# Shaping a minibinder against a Zymomonas transporter

The target is a transporter from Zymomonas, with this sequence: MSSGAVYAETGDLLQDGDPLGPICTDRPTKSSAACTVPKGHWQIESDVTNYSESRVGNLNTQTLYATNPTLKYGINSYMDFQVNWIPYTQVWTQDRISKEKHSYGGSGDVIMRWKTRYYEDDRVSLAIIPYVKAPAAGHNIGNRHWEGGMVAAANIKLPAGFLLTLAPELDIVLNNDNKGMHAAMQNVFNLTHAITPRLNIIAELWSATNFDPTGKTTQYSADSALVYALTDTVQLDIGANVGLNSATPAEQIYLGISKRF

The starting design is an 82-residue minibinder: HPSDEEIDKAFSKFLKDFRALFEYLMEQDPDQPFLFVLQFYIIARAKKARSGSNASKQLLKFEKFTEEMLAYYAEKKARRAQ

Modelled complex:
Amino acid sequence: MSSGAVYAETGDLLQDGDPLGPICTDRPTKSSAACTVPKGHWQIESDVTNYSESRVGNLNTQTLYATNPTLKYGINSYMDFQVNWIPYTQVWTQDRISKEKHSYGGSGDVIMRWKTRYYEDDRVSLAIIPYVKAPAAGHNIGNRHWEGGMVAAANIKLPAGFLLTLAPELDIVLNNDNKGMHAAMQNVFNLTHAITPRLNIIAELWSATNFDPTGKTTQYSADSALVYALTDTVQLDIGANVGLNSATPAEQIYLGISKRF
Amino acid sequence: HPSDEEIDKAFSKFLKDFRALFEYLMEQDPDQPFLFVLQFYIIARAKKARSGSNASKQLLKFEKFTEEMLAYYAEKKARRAQ
């Protein structure tokens, strides 16, 4: 899941200002923003590169993808539609006990999201984001099942120029034994602050629990990122996530770009 | 047009079903549903602070509901400590 909106704090007008204001993205971290793409406009948000390393159970896993586009379209003044698809993922695994290695790759699943802003005042913005995951991934990458869920995204302005983003999420996902579905729950506490009018820093805490009847798992991460507004319509980001327990990928590093048309 | 009574009944049923789900999940892991409800409590408080006396009946009911679920967590945590 991509993370939170960037709200640049400025004391002066930017000379390259766009009439629609600065781009508002769900990149770079795991939170979701309570903003939508303006009516009739298109927006793309993608990793340029994304590398992660996991040491879960007996497996060391390295995952790399180059691009992870999400294409968004503003349906009206309060709704957008989003499609995400990773064209290629490369995975390397090694079993720590047997030392056996595997390398494989393939395309990812297609995720479709509908984001609706249903409340906004001068401090609080709220959106709801139902989504579905279509099992389009290669056999080695996906689980071959439809999954879905809903995110309730909130942007809350705090004193001293901080922005709090909350993105509680409830999912229905496939059990590890492929026999039925279970609820999964994600929690996000994200703080963003402008360092300069064009540069934001993000700190985030994230958790996810799969209430899988074959074995409950809980993950925790601490995430950070820098987001740079190159123009009002183009944004760059760089970030890193650190797993806080043995069930969570140990680290993830990414670089991304977003553009509104 | 649903009536005010029909809206209140649907909202109350939603809260009842939501409570049942969270209590079920809390039996398996109390901390994660607590964090989930805490986020909604923060949202409700932020909206209420902005609305003042204009806060809707549904917002007030929702805030109270989240407070009750957080209290349920505290009770469950105390029982586990015994």

All structures and binding outcomes here are computed predictions, not measurements.

## Helix 2 and the target's charged loop

The first round replaces the binder's Arg50 with serine. In the starting design, this arginine on helix 2 lies against target Asp121 and forms a salt bridge with Asp122. In our computational screen, Arg50Ser is predicted to strengthen binding.

The serine gives up the salt bridge and hydrogen-bonds to Asp121. A short polar side chain may be cheaper to hold still than a long, flexible one. This variant becomes the template, the best design so far and the base for the next replacement.

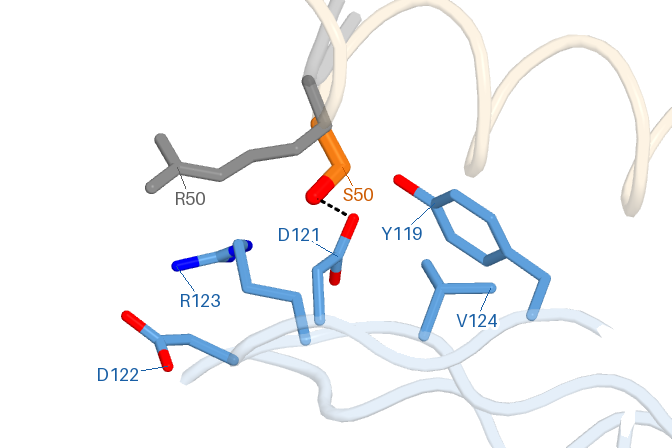
Arg50Ser near target Asp121, Asp122 and Arg123, with the old side chain in gray, the new one in orange and target residues in blue. Throughout, dashed lines are the polar contacts of just the one model drawn; the discussion ignores those that don't recur across predictions.

One turn back along the helix, Lys47Leu replaces a binder lysine that rests on target Tyr119. Basically, it pushes predicted binding neither way. The leucine keeps Tyr119 and also reaches target Val124 and Leu126, but extra hydrophobic contact here seems to be worth little. The template keeps Lys47.

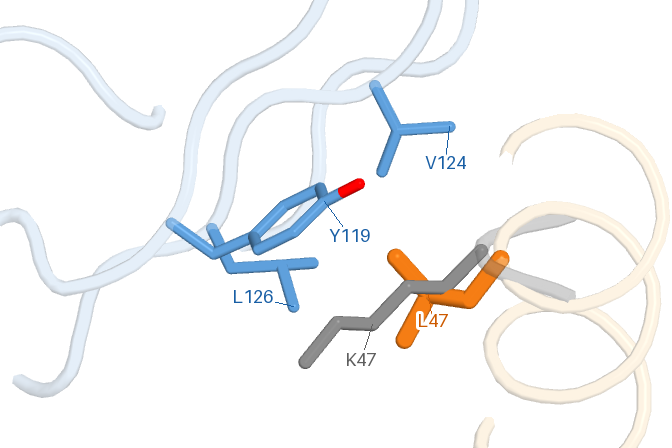
Lys47Leu beside target Tyr119, Val124 and Leu126.

## The glutamines around target Asn187

Gln32Leu changes the start of the binder's helix 2. The glutamine hydrogen-bonds to target Asn187, Ser207 and Tyr220 and sits against Thr209 and Thr218. Predicted affinity after the replacement stands far below that of the template.

The variant cannot be placed reliably on the target, so its contacts are unknown. Leucine is close to glutamine in size, but its side chain cannot form hydrogen bonds, which probably leaves this polar patch without a partner.

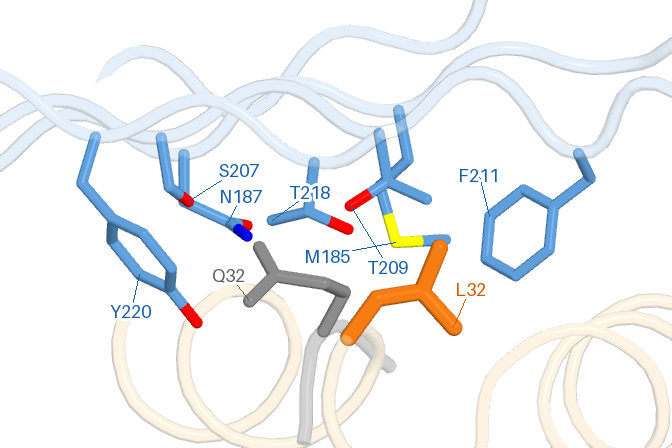
Gln32Leu, overlaid on the earlier pose, among target Asn187, Ser207, Thr209 and Tyr220.

The next round combines Gln39Leu and Ile43Trp. Binder Gln39 lies among target Leu166, Pro168 and Phe189, hydrogen-bonding to Asn187 and to the backbone of Ala167 and Val188. Binder Ile43 touches target Leu126, Ala154 and Leu166. In our screen, the pair is predicted to weaken binding severely.

No dependable bound arrangement emerges. Leucine cannot make the glutamine's hydrogen bonds, and tryptophan may be too bulky at position 43, so either could be responsible. Neither is kept.

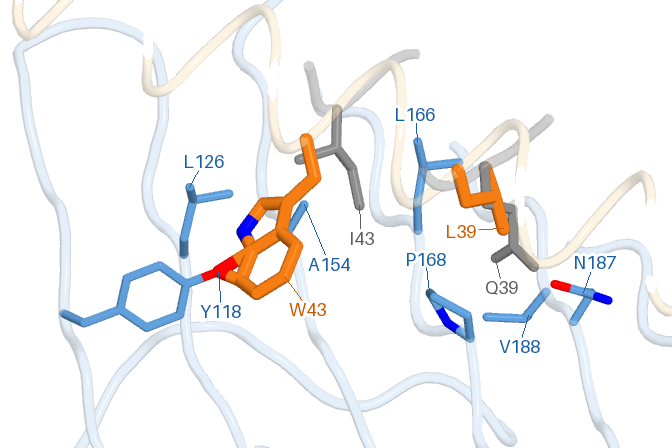
Gln39Leu and Ile43Trp with target Leu126, Ala154, Leu166, Pro168 and Asn187.

Phe36Tyr and Gln39Phe come together next, changing the same glutamine and its neighbor a turn earlier. Binder Phe36 lies against target Pro168, Glu169 and Met185 and has a backbone hydrogen bond to Asn187. Basically, the pair pushes modelled binding sharply downward.

Where this variant would sit is uncertain. Losing the amide at 39 is again a plausible cause, though the added hydroxyl at 36 may also fit poorly. The template stays as it is.

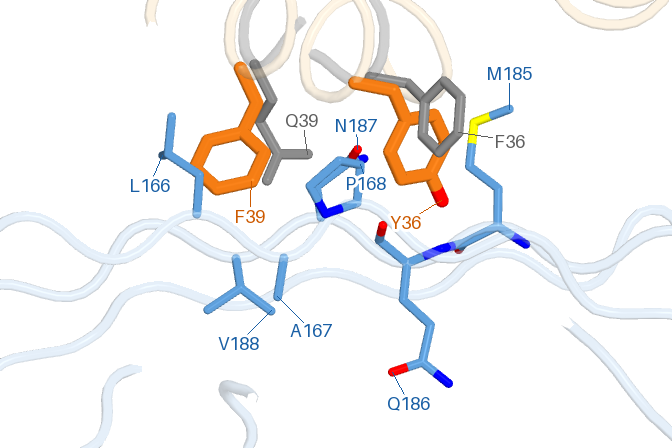
Phe36Tyr and Gln39Phe, overlaid on the earlier pose, near target Pro168, Met185 and Asn187.

## The two ends of the interface

Pro33Val is paired with Ser50Arg. Binder Pro33, early in helix 2, only grazes target Met185, while binder Ser50 hydrogen-bonds to target Asp121. Predicted affinity after these replacements stands above that of the template, and both are carried forward.

Val33 now rests properly on Met185, and binder Gln32 and Leu35 gain contact with target Tyr220 and Phe189, respectively. Arg50 forms salt bridges with target Asp121 and Asp122 and touches Val124, though it also sits near the positive Arg123. With arginine restored, this design differs from the start only at position 33, so the gain over the start belongs to valine. It may fit Met185 better than proline, or let the first turn of the helix settle more favorably.

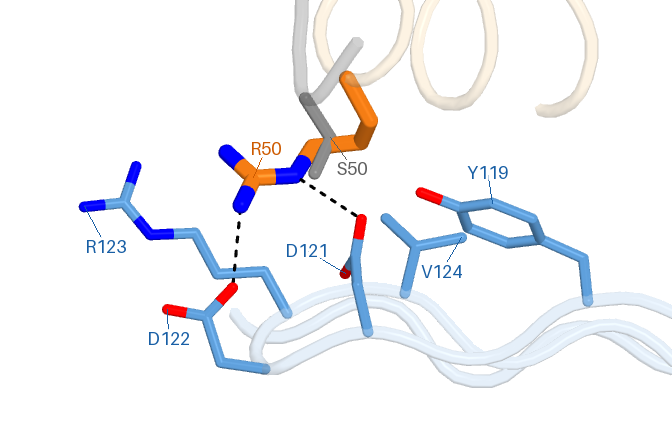
Ser50Arg beside target Asp121, Asp122, Arg123 and Val124.

The next round makes Asp29Leu and Leu38Arg. Asp29, in the binder loop between helices 1 and 2, has a salt bridge to target Lys216, a hydrogen bond to Thr218 and contact with Phe211. Binder Leu38 just brushes target Phe189. Our screen predicts that the pair greatly weakens binding.

The variant finds no convincing position and is dropped. Removing the aspartate's polar links is a likely cost, and placing a charge beside Phe189 may be another.

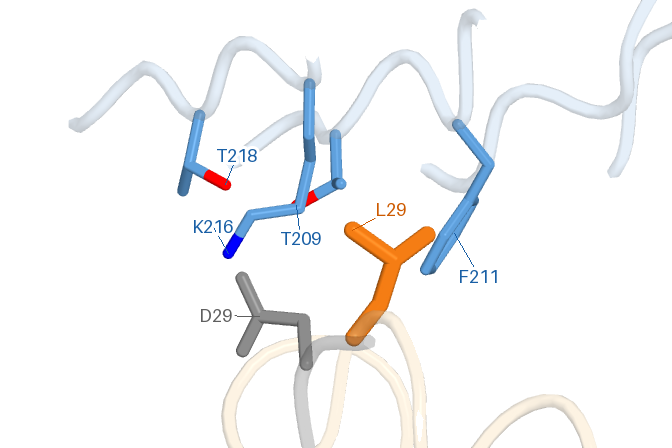
Asp29Leu, overlaid on the earlier pose, near target Phe211, Lys216 and Thr218.

Val33Ile adds one carbon to the binder side chain that rests on target Met185. Basically, this pushes predicted binding downward, and valine stays.

Isoleucine still touches Met185, while neighboring binder Gln32 gains a hydrogen bond to target Thr209 and stops packing against Tyr220. The larger residue may nudge that glutamine, although the contacts do not clearly explain the loss.

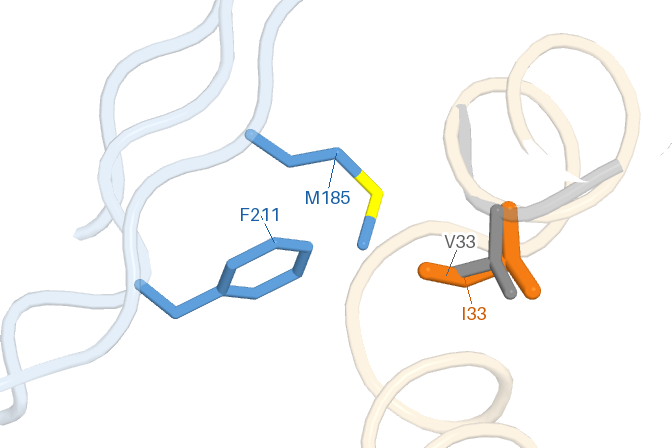
Val33Ile with target Met185 and Phe211.

Phe40Leu is then combined with Arg50Ser. Binder Phe40 covers target Ala152 and Pro168, and Arg50 is salt-bridged to the target's Asp121 and Asp122. Computed affinity afterward stands about level with that of the template, which is retained.

Leu40 makes only glancing contact with Pro168, while Ser50 hydrogen-bonds to Asp121 and touches target Tyr119. The serine's earlier benefit may be offset by the smaller side chain at 40, or neither change may matter much once Val33 is present.

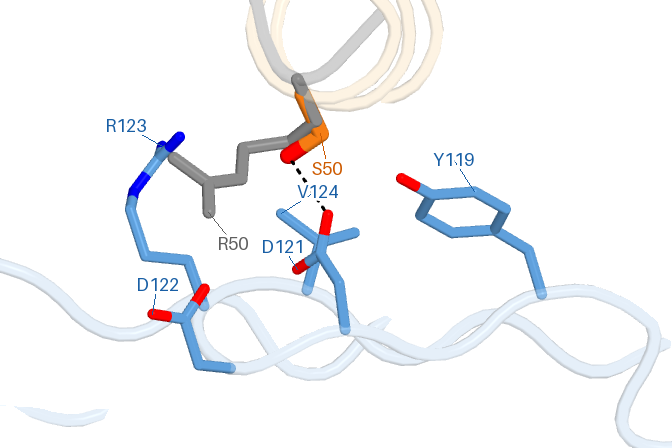
Arg50Ser near target Tyr119, Asp121 and Asp122.

Asp29Arg and Arg50Tyr change both ends together. Binder Asp29 pairs with target Lys216, and binder Arg50 with the target's loop aspartates. In our screen, these replacements are predicted to weaken binding by a wide margin, and neither is kept.

No reliable complex is obtained. Arginine at 29 would face the like charge of Lys216, and tyrosine at 50 cannot form salt bridges. Serine does well without those bridges, which casts more suspicion on position 29, but tyrosine's bulk could also contribute.

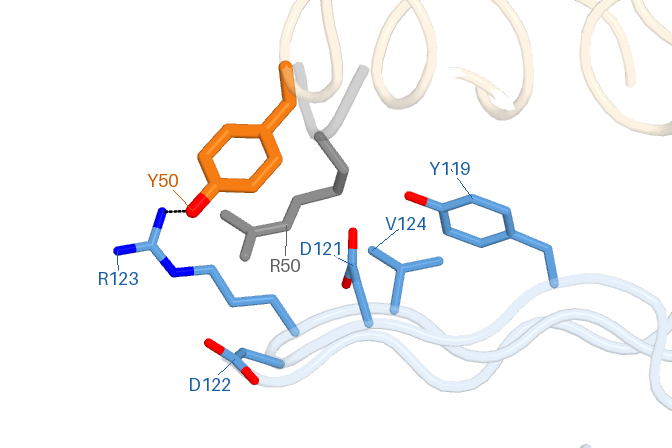
Arg50Tyr with target Tyr119, Asp121, Asp122 and Arg123.

## Helix 2 across the target's strands

The next round pairs Gln39Tyr with Ala46Met. Binder Gln39 hydrogen-bonds to target Asn187 and the nearby backbone, and the small Ala46 sits against target Ile156. Basically, the pair pushes expected binding steeply downward, leaving the template unchanged.

The binder moves on the target. Tyr39 lies against target Ala152, Ala154, Leu166 and Pro168 without the old hydrogen bonds, and Met46 meets target Val124. Even binder Gln32 loses its hydrogen bond to target Tyr220. Either larger side chain could be levering the helix out of place.

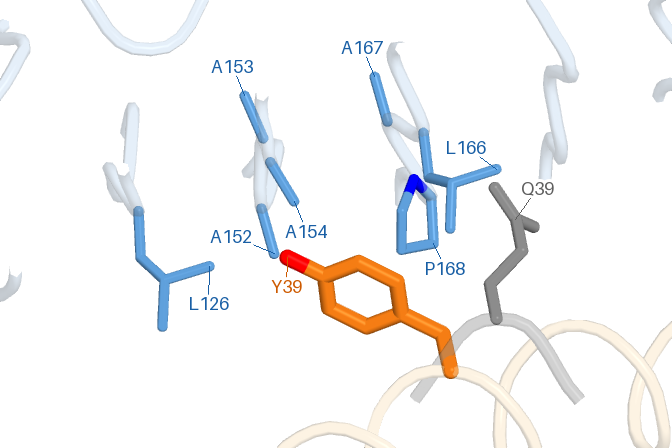
Gln39Tyr among target Ala152, Ala154, Leu166 and Pro168.

Gln39Trp changes that glutamine alone, at its site beside target Leu166, Pro168 and Phe189. Predicted affinity stands far below that of the template, and the variant is set aside with no trustworthy placement. The large indole probably neither fits the space nor reproduces the amide's hydrogen bonds.

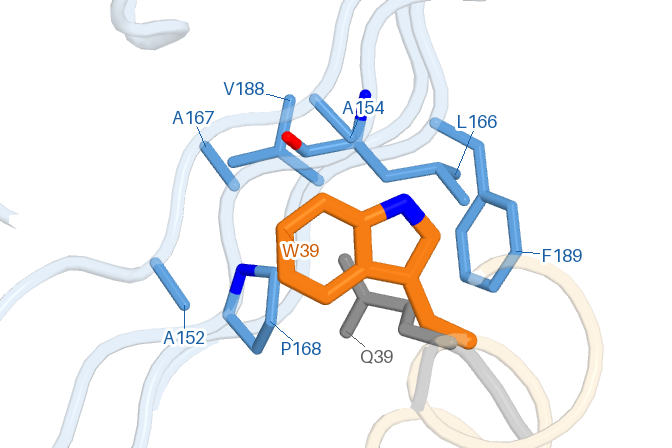
Gln39Trp, overlaid on the earlier pose, near target Leu166, Pro168, Val188 and Phe189.

Ile42Lys puts a charge where the binder's isoleucine touches target Leu166. Our screen predicts much weaker binding, so Ile42 stays.

The lysine finds no lasting partner and the binder shifts. Its Leu35 loses target Phe189, and its Gln39 loses target Leu166. Ile42's modest-looking contact probably helps seat the helix on a hydrophobic surface that offers nothing to a charged group.

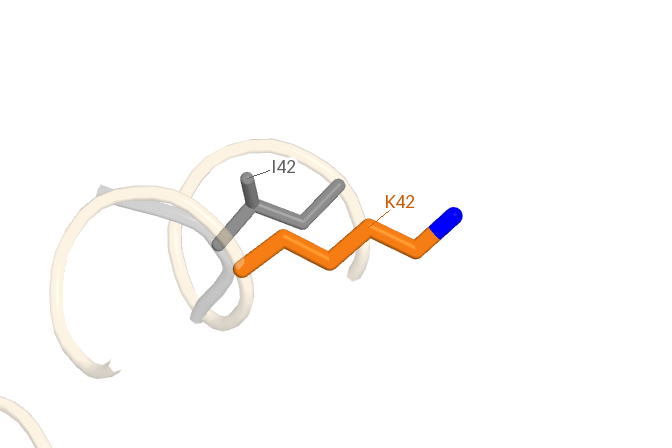
Ile42Lys, with the earlier binder superimposed on the variant's pose.

Gln39Met replaces the binder amide that bonds to target Ala167, Asn187 and Val188 with a flexible, nonpolar side chain of similar length. Basically, it pushes predicted binding downward, though less than the other variants at this position, and is not kept.

Methionine still touches target Leu166, Pro168, Asn187 and Phe189 and also rests on Val188, but the hydrogen bonds are gone. This suggests that a slender shape preserves the fit, while the amide adds something that packing cannot replace.

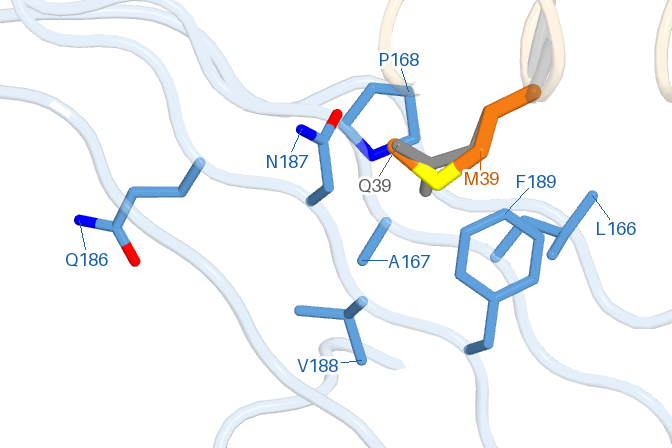
Gln39Met among target Leu166, Pro168, Asn187, Val188 and Phe189.

Phe40Leu and Lys47Leu are now tried together. In the template, Phe40 touches target Ala152 and Pro168, and Lys47 touches target Tyr119 and Leu126. Modelled affinity stands roughly level with that of the template, so neither is adopted.

Leu40 keeps Pro168 and Leu47 keeps Tyr119, while binder Ile43 trades target Leu126 for Leu166. Together with the earlier rounds, this suggests that both positions tolerate leucine without benefiting from it.

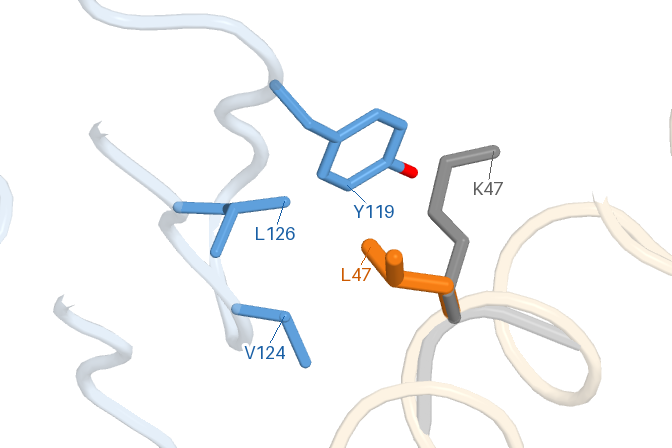
Lys47Leu near target Tyr119, Val124 and Leu126.

Gln32Tyr returns to the binder glutamine that hydrogen-bonds to target Asn187, Ser207 and Tyr220. In our screen, it is predicted to weaken binding greatly, and the template keeps Gln32.

The tyrosine looks well connected, bonding to Asn187, Ser207 and the target backbone at Met185 and from Ser207 to Thr209. However, the link to Tyr220 disappears, binder Asp29 loses its hydrogen bond to target Thr218, and binder Leu35 leaves target Asn187 and Phe189. The ring may make room for itself at its neighbors' expense.

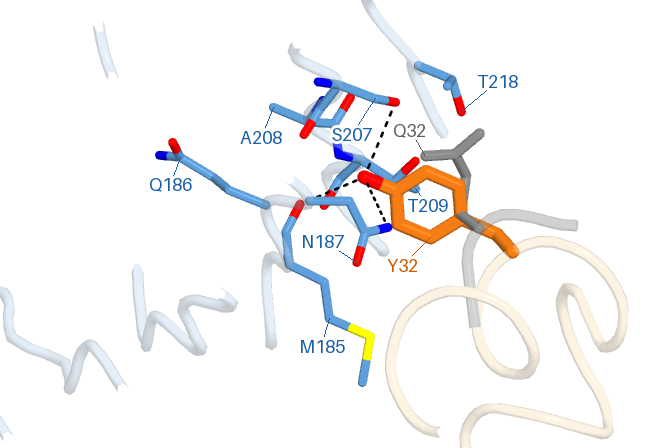
Gln32Tyr with target Met185, Asn187, Ser207, Ala208 and Thr209.

Gln39Ile places a branched side chain where the binder's glutamine reaches the backbone of target Ala167 and Val188. Basically, it pushes computed binding far downward and is not kept. No clear binding mode remains. Isoleucine lacks the amide, and probably also the reach and flexibility that let methionine fill the site.

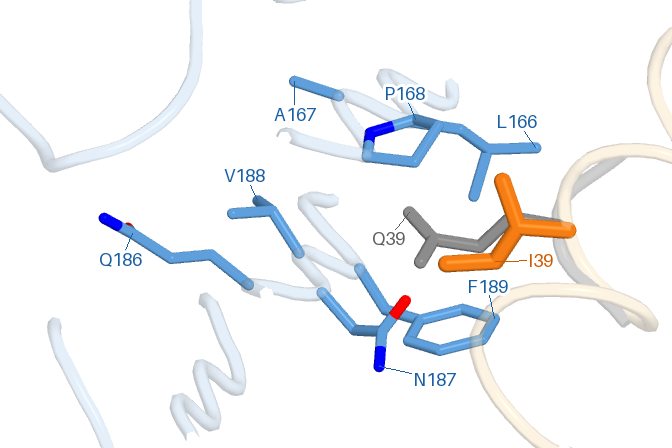
Gln39Ile near target Ala167, Pro168, Asn187 and Val188.

## The whole interface

The best design overall is the template made by Pro33Val and Ser50Arg: HPSDEEIDKAFSKFLKDFRALFEYLMEQDPDQVFLFVLQFYIIARAKKARSGSNASKQLLKFEKFTEEMLAYYAEKKARRAQ

Its only net difference from the starting design is Pro33Val. It is predicted to bind far better than the start, and its interface is modelled with confidence.

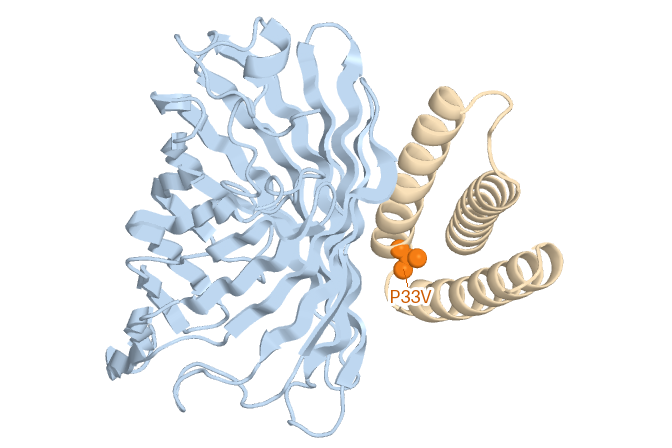
The whole final complex, with the target in pale blue, the binder in pale orange and the Pro33Val side chain as orange spheres.

The predictions favor a binder helix anchored by Gln32 and Gln39. Gln32 engages target Asn187, Ser207 and Tyr220, while Gln39 engages Asn187 and the backbone of Ala167 and Val188. Every variant with a hydrophobic or aromatic replacement at either position fares worse, even when it makes new contacts.

Around those anchors, the predictions favor valine over proline or isoleucine at binder position 33, against target Met185, and hydrophobic isoleucine over lysine at 42, against target Leu166. Binder Asp29 appears worth keeping opposite target Lys216, as do binder Phe36, Leu38, Ile43 and Ala46, though each is changed only alongside another residue. There is more freedom at binder positions 40 and 47, which accept leucine, and at 50, which accepts serine or arginine. The changes to avoid are those that remove the glutamines' hydrogen bonds, add bulk at or beside them, or bring a charge onto the hydrophobic surface at target Leu166.